The target is a MarR-family DNA-binding transcriptional regulator from Micrococcaceae. Its binding site spans several helices, a proline-containing loop and the C-terminal tail.

Target sequence: MSEPMDHTADTPDAAEQDHLLTYWLRLVDGLITTQIGESLEEHGLTRTQWMLMNALTQRPHTMAELHRAAPPAAAAEAHDPDGPQTVEEHLEELVESGWLVYEGELYTLTSTGRASGERVAEVVKELRAQVSAGLDEGEFEAVVTALQKMARNLGWSEKSTG

Starting binder, a 65-residue minibinder: SEEELEEAKRFLIEFGYLEGSEILEKIASFIYKNRGFFEHLKKQKNLSDEKLFQYVQYYYFIFAA

Folding the sequences together gives this model.
């Protein structure tokens, strides 16, 4: 590793801390979002399809209800390898795969779709656990708390006056 | 407060969650614990209740569940 030619030992300044912090924040955020998407893809699901299936686990839904279960458009765009698909197109794929049936204006999970959704739910739970692996509860909570304090220092507020 | 938690539950029931279900309780708790974030998001993006509901579900199922 090449080092700068500065031989004067200084206390770390805020600019150096900002570079390291920003790097790690972007890296961890990117890794978390990528891992979830890649794991869903390995099980034949997009993020949108995963969210639709979670809604259908509870009960059958109409098309209109499933539009509300889909991710916001801004959140769905960035890493869709097939390009944006409509809710209708996602549902058609799930029906063709035998995971849903459409009858009486309602979409319902089949037994195959329910079993597949349960397997994917276990995988997602394991991925979430990996993010905090090696951290004790106090350590993880301290990270979240520190980030919230930094946000407040930078002008974020929840309405500080009650 | 208990009133804010009940408000979160009523919000979810309005958009189709079943009263008394385990998932409603989990998502309502998630909304309550993060209410400052969701209030900020609603104002920042000028969201309707329907759009806020979409964001609540997105954050819950992608990041919190």
């Amino acid at each position: 590793m090449s080092e700068p030619m500065d031989h004067t030992a200084d206390t770390p300044d805020a600019a150096e801390q900002d570079h390291l912090l920003t790097y790690w924040l972007r890296l961890v955020d990117g890794l978390i979002t990528t891992q979830i998407g890649e794991s869903l893809e390995e099980h034949g699901l997009t993020r949108t399809q995963w969210m639709l299936m979670n809604a259908l686990t509870q009960r059958p839904h109409t098309m209109a209800e499933l539009h509300r279960a889909a991710p916001p458009a801004a959140a769905a765009e960035a890493h869709d390898p097939d390009g944006p698909q409509t809710v209708e197109e996602h549902l058609e794929e799930l029906v063709e795969s035998g995971w849903l049936v459409y009858e009486g204006e309602l979409y319902t999970l089949t037994s195959t779709g329910r079993a597949s959704g349960e397997r994917v739910a276990e995988v997602v739970k394991e991925l979430r656990a990996q993010v905090s692996a090696g951290l004790d509860e106090g350590e993880f909570e301290a990270v979240v708390t520190a980030l919230q304090k930094m946000a407040r220092n930078l002008g974020w507020s929840e309405k500080s006056t009650g | 407060s208990e009133e804010e938690l009940e408000e979160a539950k009523r919000f979810l029931i309005e958009f189709g969650y079943l009263e008394g279900s385990e998932i409603l309780e989990k998502i309502a708790s998630f909304i309550y614990k993060n209410r400052g974030f969701f209030e900020h998001l609603k104002k920042q993006k000028n969201l309707s209740d329907e759009k806020l509901f979409q964001y609540v579900q997105y954050y819950y199922f992608i990041f919190a569940a």

All structures and binding outcomes described here come from computation, not from measurement.

At the start, the binder's third helix supplies most of the interface, running from target Arg68 past target Pro71 and Pro72 to target Arg128. Each trial mutates the parent, meaning the best binder so far.

## Trial 1

What does Ser29Arg + Lys51Glu do to predicted affinity?

Predicted affinity rises, and this variant becomes the parent. Neither position 29 in binder helix 2 nor position 51 in helix 3 holds a steady target contact before or after, so the contacts do not explain the gain.

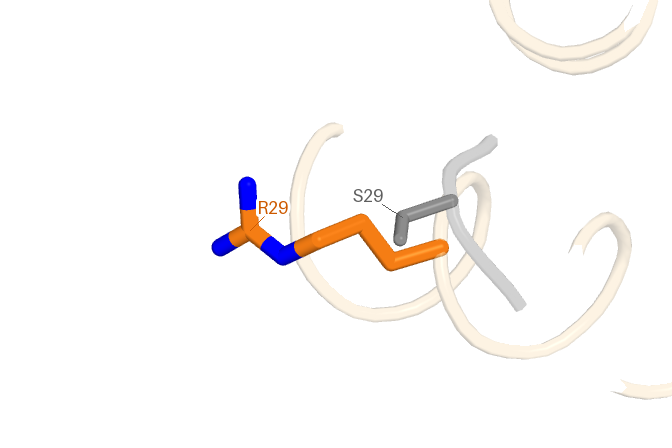
Ser29Arg is shown with the old side chain gray and the new one orange; target residues, blue in other close-ups, are too distant to appear. In every panel, a dashed line is a polar contact in that particular model; the text goes by what most predictions agree on, which may be fewer bonds.

## Trial 2

How does Phe61Gln + Phe63Trp, near the end of helix 3, fare?

It comes out far behind in the prediction. In the parent, binder Phe61 rests against target Asn54, and the Phe63 backbone hydrogen-bonds to target Arg128. With one ring replaced by an amide and the other enlarged, the binder cannot be placed reliably, and neither mutation can be singled out.

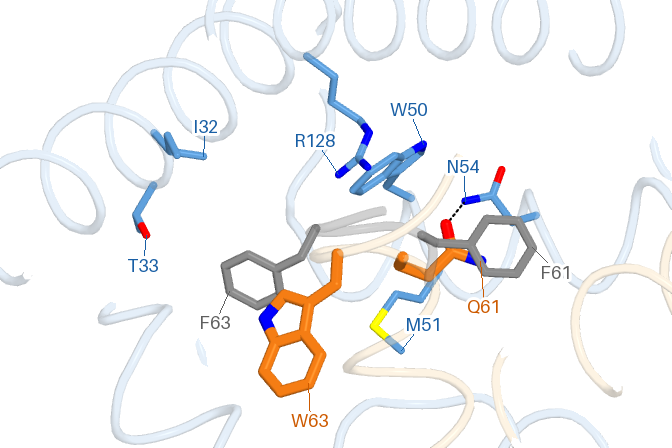
Phe61Gln + Phe63Trp is shown with target Ile32, Trp50, Met51, Asn54 and Arg128.

## Trial 3

What happens with Glu39Ile + Phe63Trp?

This pair underperforms badly in silico. The parent's Glu39, in helix 2, only grazes target Glu158 and Ser160, and the variant has no dependable binding geometry. Phe63Trp is shared with trial 2, which suggests that this parent accommodates the larger ring poorly.

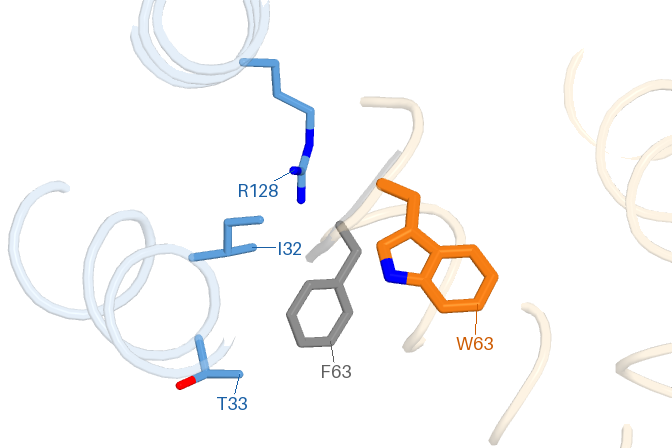
Phe63Trp is overlaid on the parent's pose beside target Ile32, Thr33 and Arg128.

## Trial 4

Where does Gly16Gln + Tyr58Leu leave the design?

Predicted affinity falls sharply. The parent's loop residue Gly16 makes a backbone hydrogen bond to target Arg59, while its Tyr58 lies against target Pro71, Pro72 and Ala75. Glycine permits unusual turns and aromatic rings stack well on proline, so either loss could matter, though the variant's placement is too uncertain to tell.

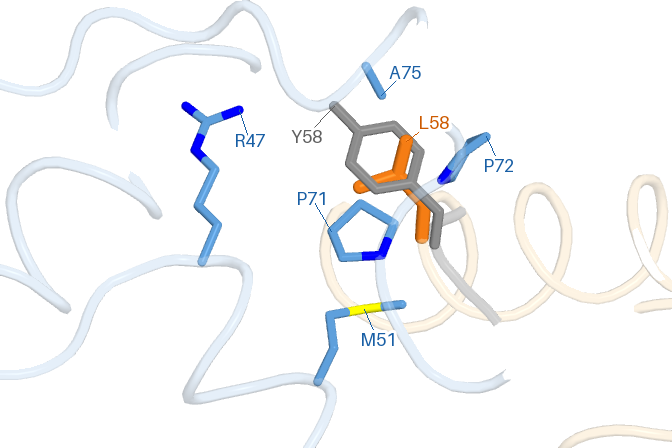
Tyr58Leu is overlaid on the parent's pose among target Arg47, Met51, Pro71, Pro72 and Ala75.

## Trial 5

How does the complex respond to Ile62Glu + Phe63Val in helix 3?

The pair is predicted to destabilize it severely, leaving no trustworthy arrangement. The parent's Ile62 sits against target Arg47 and Met51. Glutamate might pair with the arginine, but burying a charge beside methionine could be costly. Valine at binder position 63 is also a poor helix former.

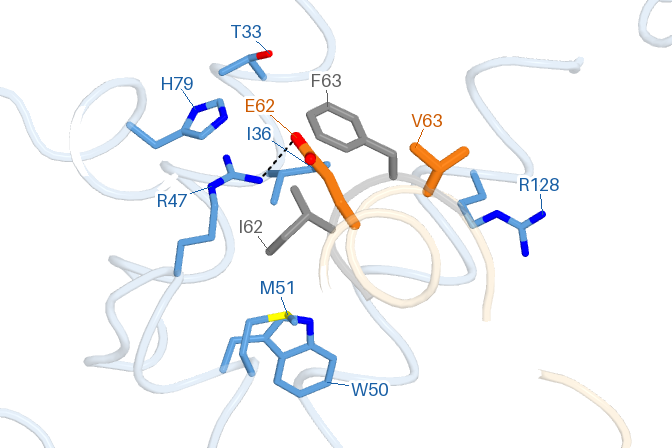
Ile62Glu + Phe63Val is shown with target Ile36, Arg47, Trp50, Met51 and Arg128.

## Trial 6

What is the effect of Gln54Glu + Phe63Asn?

It is expected to reduce affinity greatly, and no clear binding mode emerges. The parent's Gln54 hydrogen-bonds to the backbone of target His67 and touches target Arg68 and Pro72. Glutamate lacks the amide's hydrogen-bond donor, a plausible cost, although binder position 63 loses its ring at the same time.

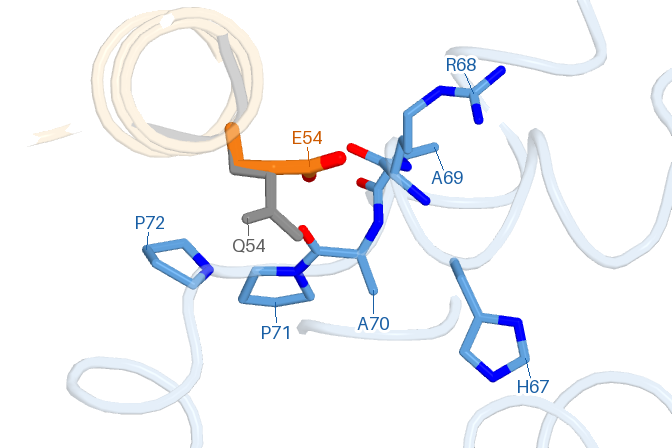
Gln54Glu is overlaid on the parent's pose along target His67 through Pro72.

## Trial 7

Does Glu50Asp + Phe53Leu, early in helix 3, shift the prediction?

Predicted affinity holds about level, and the parent stays. Binder Asp50 keeps both the negative charge and the contact with target Arg68, while Leu53 brushes that arginine just as phenylalanine does. Binder Phe61 picks up target Met51, with no evident net benefit.

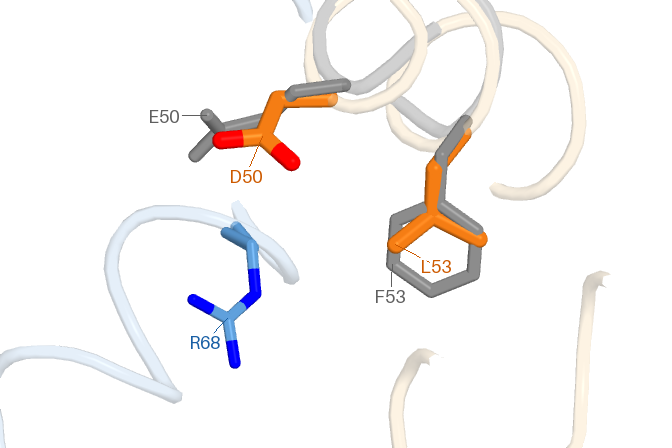
Glu50Asp + Phe53Leu is shown beside target Arg68.

## Trial 8

How does Gly16Glu + Gly36Ile + Glu50Gln compare with the parent?

It underperforms by a wide margin in silico and finds no settled position. In the parent, Gly16 bonds through its backbone to target Arg59, Gly36 skims target Trp156 and Glu158, and Glu50 leans on target Arg68. New side chains at the glycines may strain the loop or crowd the target's tail.

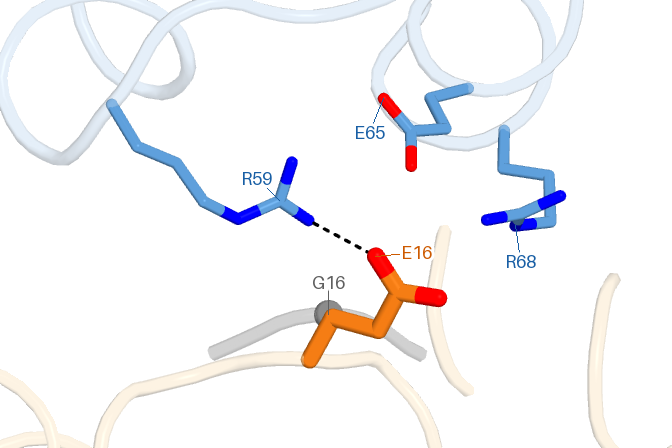
Gly16Glu is shown with target Arg59, Glu65 and Arg68.

## Trial 9

What comes of Glu39Ile + Phe61Gln?

The variant comes out ahead in the prediction and becomes the parent. Binder Phe61 simply rests on target Asn54, whereas Gln61 hydrogen-bonds to it, also contacts target Trp50 and Met51, and makes a backbone hydrogen bond to target Arg128. An amide seems well suited to this partly polar patch.

Binder Ile39 now lies against target Lys159, binder Tyr58 gains a hydrogen bond to target Arg47, and binder Ile62 moves from target Arg47 and Met51 to Trp50. The credit cannot be divided between the mutations, but the result points to Phe63Trp as the liability in trials 2 and 3.

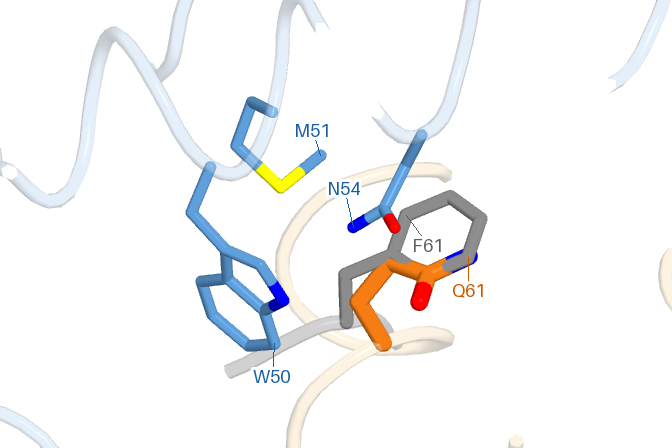
Phe61Gln is shown with target Trp50, Met51 and Asn54.

## Trial 10

Which way does Lys45Met + Glu50Met + Phe53Leu move predicted affinity?

Predicted affinity rises, and all three mutations carry forward. Binder Met50 keeps the contact with target Arg68, perhaps along the arginine's hydrocarbon stem, so a negative charge seems unnecessary here. Binder Leu53 touches that arginine more lightly than phenylalanine does, and position 45 still has no steady contact. Binder Phe15 gains a backbone hydrogen bond to target Arg68, while binder Gln54 loses its bond to the backbone of target Ala70. No single cause is isolated.

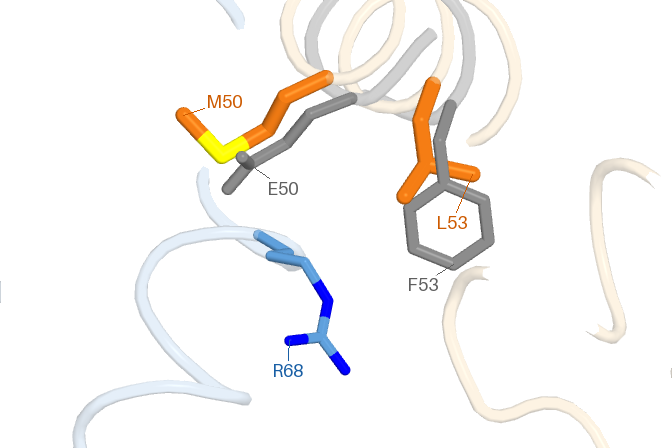
Glu50Met + Phe53Leu is shown beside target Arg68.

## Trial 11

What follows from Ile62Val + Ala64Asp at the tip of helix 3?

The pair is predicted to destabilize the complex strongly, with no reliable docking. The parent's Ile62 contacts target Trp50 and bonds through its backbone to target Arg128, which binder Ala64 only grazes. Valine offers less nonpolar surface and aspartate is unfavorable at a helix's C-terminal end, so either may unsettle the tip.

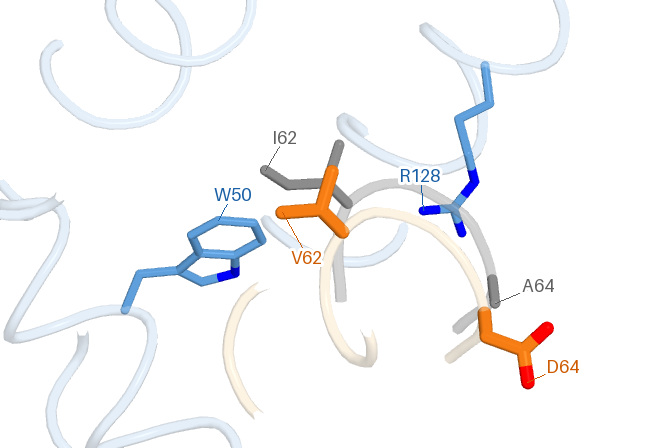
Ile62Val + Ala64Asp is shown with target Trp50 and Arg128.

## Trial 12

How much does Leu53Ala + Ala65Glu matter?

Predicted affinity falls steeply, and the binder's placement becomes uncertain. The parent's Leu53 only brushes target Arg68, and its terminal Ala65 lightly touches target Lys125 and Arg128. Such faint contacts do not explain the loss, particularly as glutamate looks compatible with those basic neighbors.

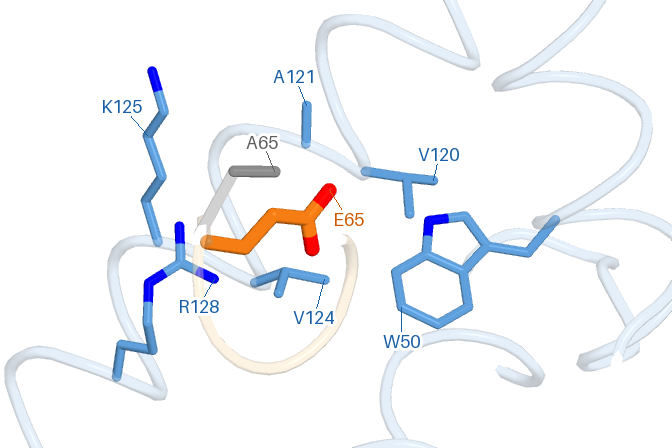
Ala65Glu is overlaid on the parent's pose near target Trp50, Val124, Lys125 and Arg128.

## Trial 13

What does Phe37Glu + Gln54Arg + Tyr55Gly do?

It comes out far behind in the prediction, without a credible bound structure. The parent's Gln54 bonds to the backbone of target His67 and fits against target Ala70, Pro71 and Pro72, while its Tyr55 also covers that last proline. Arginine may be too long, and glycine removes a ring while loosening the helix. Binder position 37, which skims target Trp156, also acquires a charge.

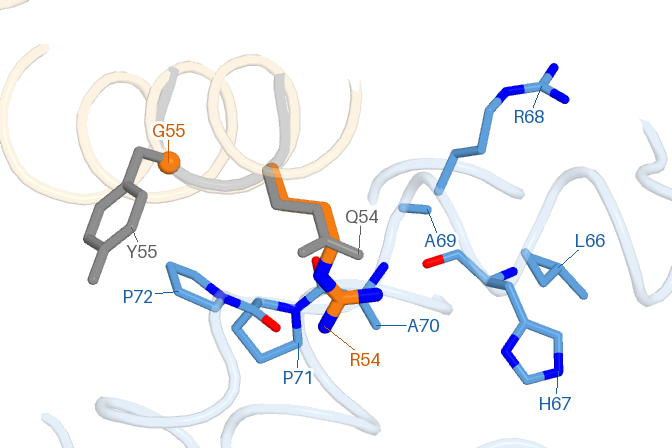
Gln54Arg + Tyr55Gly is overlaid on the parent's pose along target Leu66 through Pro72.

## Trial 14

How does Phe15Tyr + Phe63Leu perform?

It underperforms the parent in silico. Binder Tyr15, in helix 1, preserves the packing and backbone hydrogen bond with target Arg68, and binder Leu63 stays at the fringe of target Arg128. The unchanged contacts leave open whether the added hydroxyl or the lost ring is responsible.

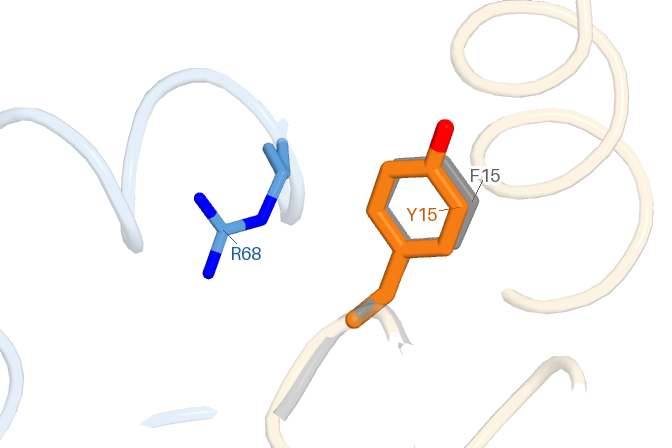
Phe15Tyr is shown beside target Arg68.

## Trial 15

What is predicted for Met50Arg + Gln54Asn + Tyr55Asn, all in helix 3?

The set is expected to reduce affinity drastically, and no convincing complex forms in the model. Binder Arg50 may repel target Arg68, which Met50 contacts in the parent. Binder Asn54 may be too short to reach the backbone of target His67, and binder Asn55 has no ring to lay on target Pro72.

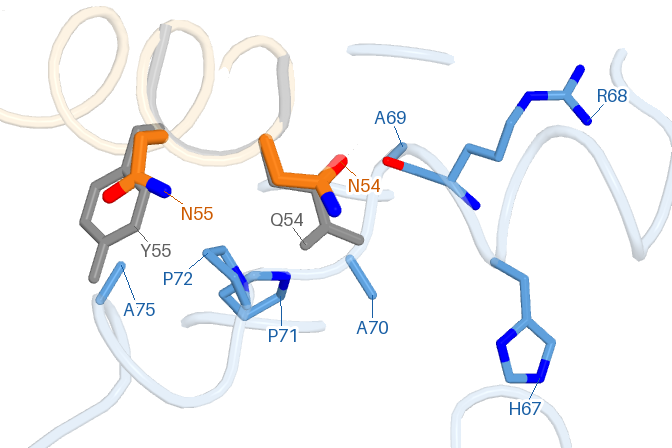
Gln54Asn + Tyr55Asn is shown with target His67 through Pro72 and Ala75.

## Trial 16

Where does Gln61Arg + Phe63Gln stand against the parent?

It lands far behind in the prediction, with its position on the target unresolved. The parent's Gln61 nestles among target Trp50, Met51 and Asn54. Arginine may overfill that space and brings positive charge near target Arg47 and Arg128, though losing binder Phe63 could also contribute.

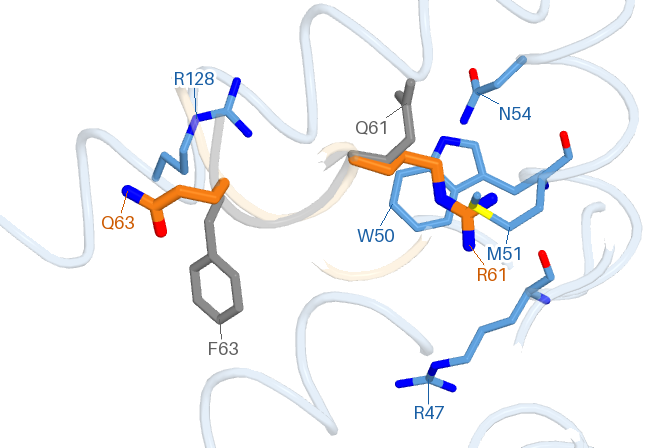
Gln61Arg + Phe63Gln is overlaid on the parent's pose with target Arg47, Trp50, Met51, Asn54 and Arg128.

## Trial 17

What results from Phe37Met + Phe63Trp?

The pair is predicted to stabilize the complex and is carried forward. Where binder Phe63 only grazes target Arg128, Trp63 lies against both that arginine and target Ile32, partners that suit a broad indole ring. Binder Met37, like the phenylalanine before it, skims target Trp156. Binder Tyr58 gains contact with target Trp50, and binder Gly36 loses a backbone hydrogen bond to target Trp156.

Given trials 2 and 3, tryptophan's value appears to depend on its surroundings. The accumulated mutations, or Met37 itself, may allow it to fit.

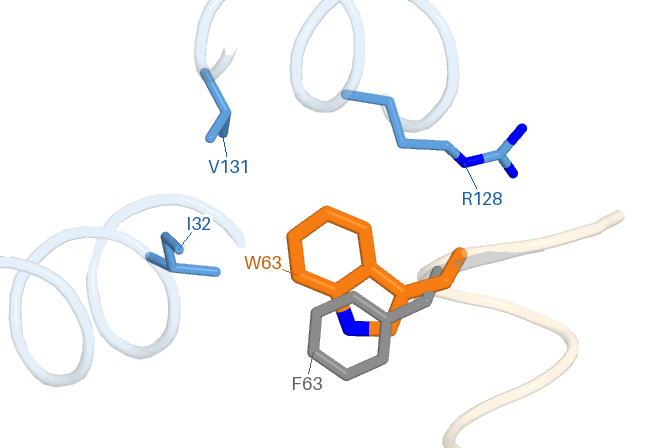
Phe63Trp is shown with target Ile32, Arg128 and Val131.

## Trial 18

How does Ile23Val + Leu53Phe affect the design?

Predicted affinity falls. Binder Val23, in helix 2, still meets target Gln58, and binder Phe53 engages target Arg68 more fully than leucine does. The contacts do not account for the decline, although the smaller valine might pack less snugly.

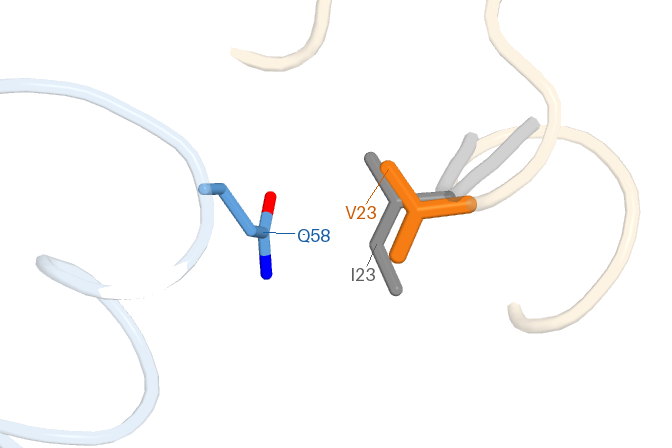
Ile23Val is shown beside target Gln58.

## Trial 19

What does Gln61Asp + Ala65Phe bring?

It is expected to reduce affinity, so the parent stays. Binder Phe65 trades alanine's backbone hydrogen bond to target Arg128 for packing against target Ile32, Leu127, Arg128 and Val131. Binder Asp61 still bonds to target Asn54 and adds a backbone bond to target Arg128, but loses target Trp50.

Elsewhere, binder His40, Tyr60 and Ile62 gain contacts, while binder Tyr58 loses both its hydrogen bond and its packing with target Arg47, and binder Gln54 leaves target Ala70. These central losses may outweigh the additions.

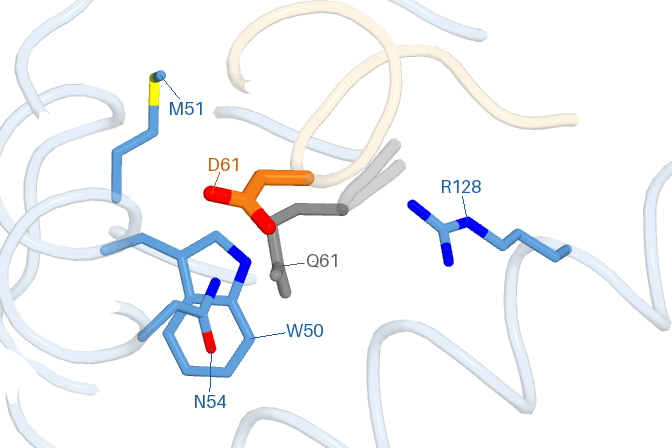
Gln61Asp is shown with target Trp50, Met51, Asn54 and Arg128.

## The resulting design

The best design is that of trial 17, which comes out far ahead of the start in the prediction and has a confidently modelled interface. It carries Ser29Arg + Phe37Met + Glu39Ile + Lys45Met + Glu50Met + Lys51Glu + Phe53Leu + Phe61Gln + Phe63Trp.

Final sequence: SEEELEEAKRFLIEFGYLEGSEILEKIARFIYKNRGMFIHLKKQMNLSDMELLQYVQYYYQIWAA

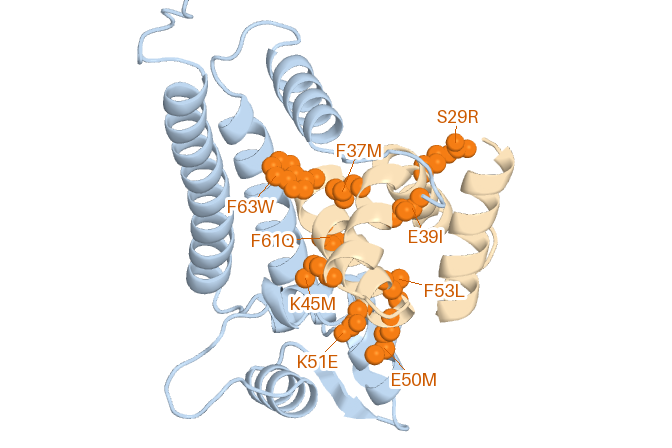
The whole final complex is shown with the target pale blue, the binder pale orange and the side chains that differ from the start as orange spheres.

## What this target wants

Every trial combines mutations, so preferences at single positions are inferences. The predictions favor an interface carried by binder helix 3. Its Gln54 and Gln57 offer amides to the backbone of target His67 and Arg68, and its Tyr55 and Tyr58 lay rings on the target's proline loop, with Tyr58 also bonding to target Arg47.

Toward the binder's tip, they favor a neutral amide at 61 for target Asn54 and Trp50, isoleucine at 62 for target Ile36 and Trp50, and backbone groups available to target Arg128. Binder position 63 does best with a large aromatic, though tryptophan is favored only alongside the other retained mutations. At the edges, binder Phe15 and Met50 meet target Arg68, binder Ile23 meets target Gln58, and binder Ile39 and His40 meet the target's tail.

The predictions argue against replacing binder Gly16 or Gln54, removing the rings at 55, 58 or 63, and placing charges at 61, 62, 64 or 65, even where a nearby target arginine makes an acidic side chain look attractive.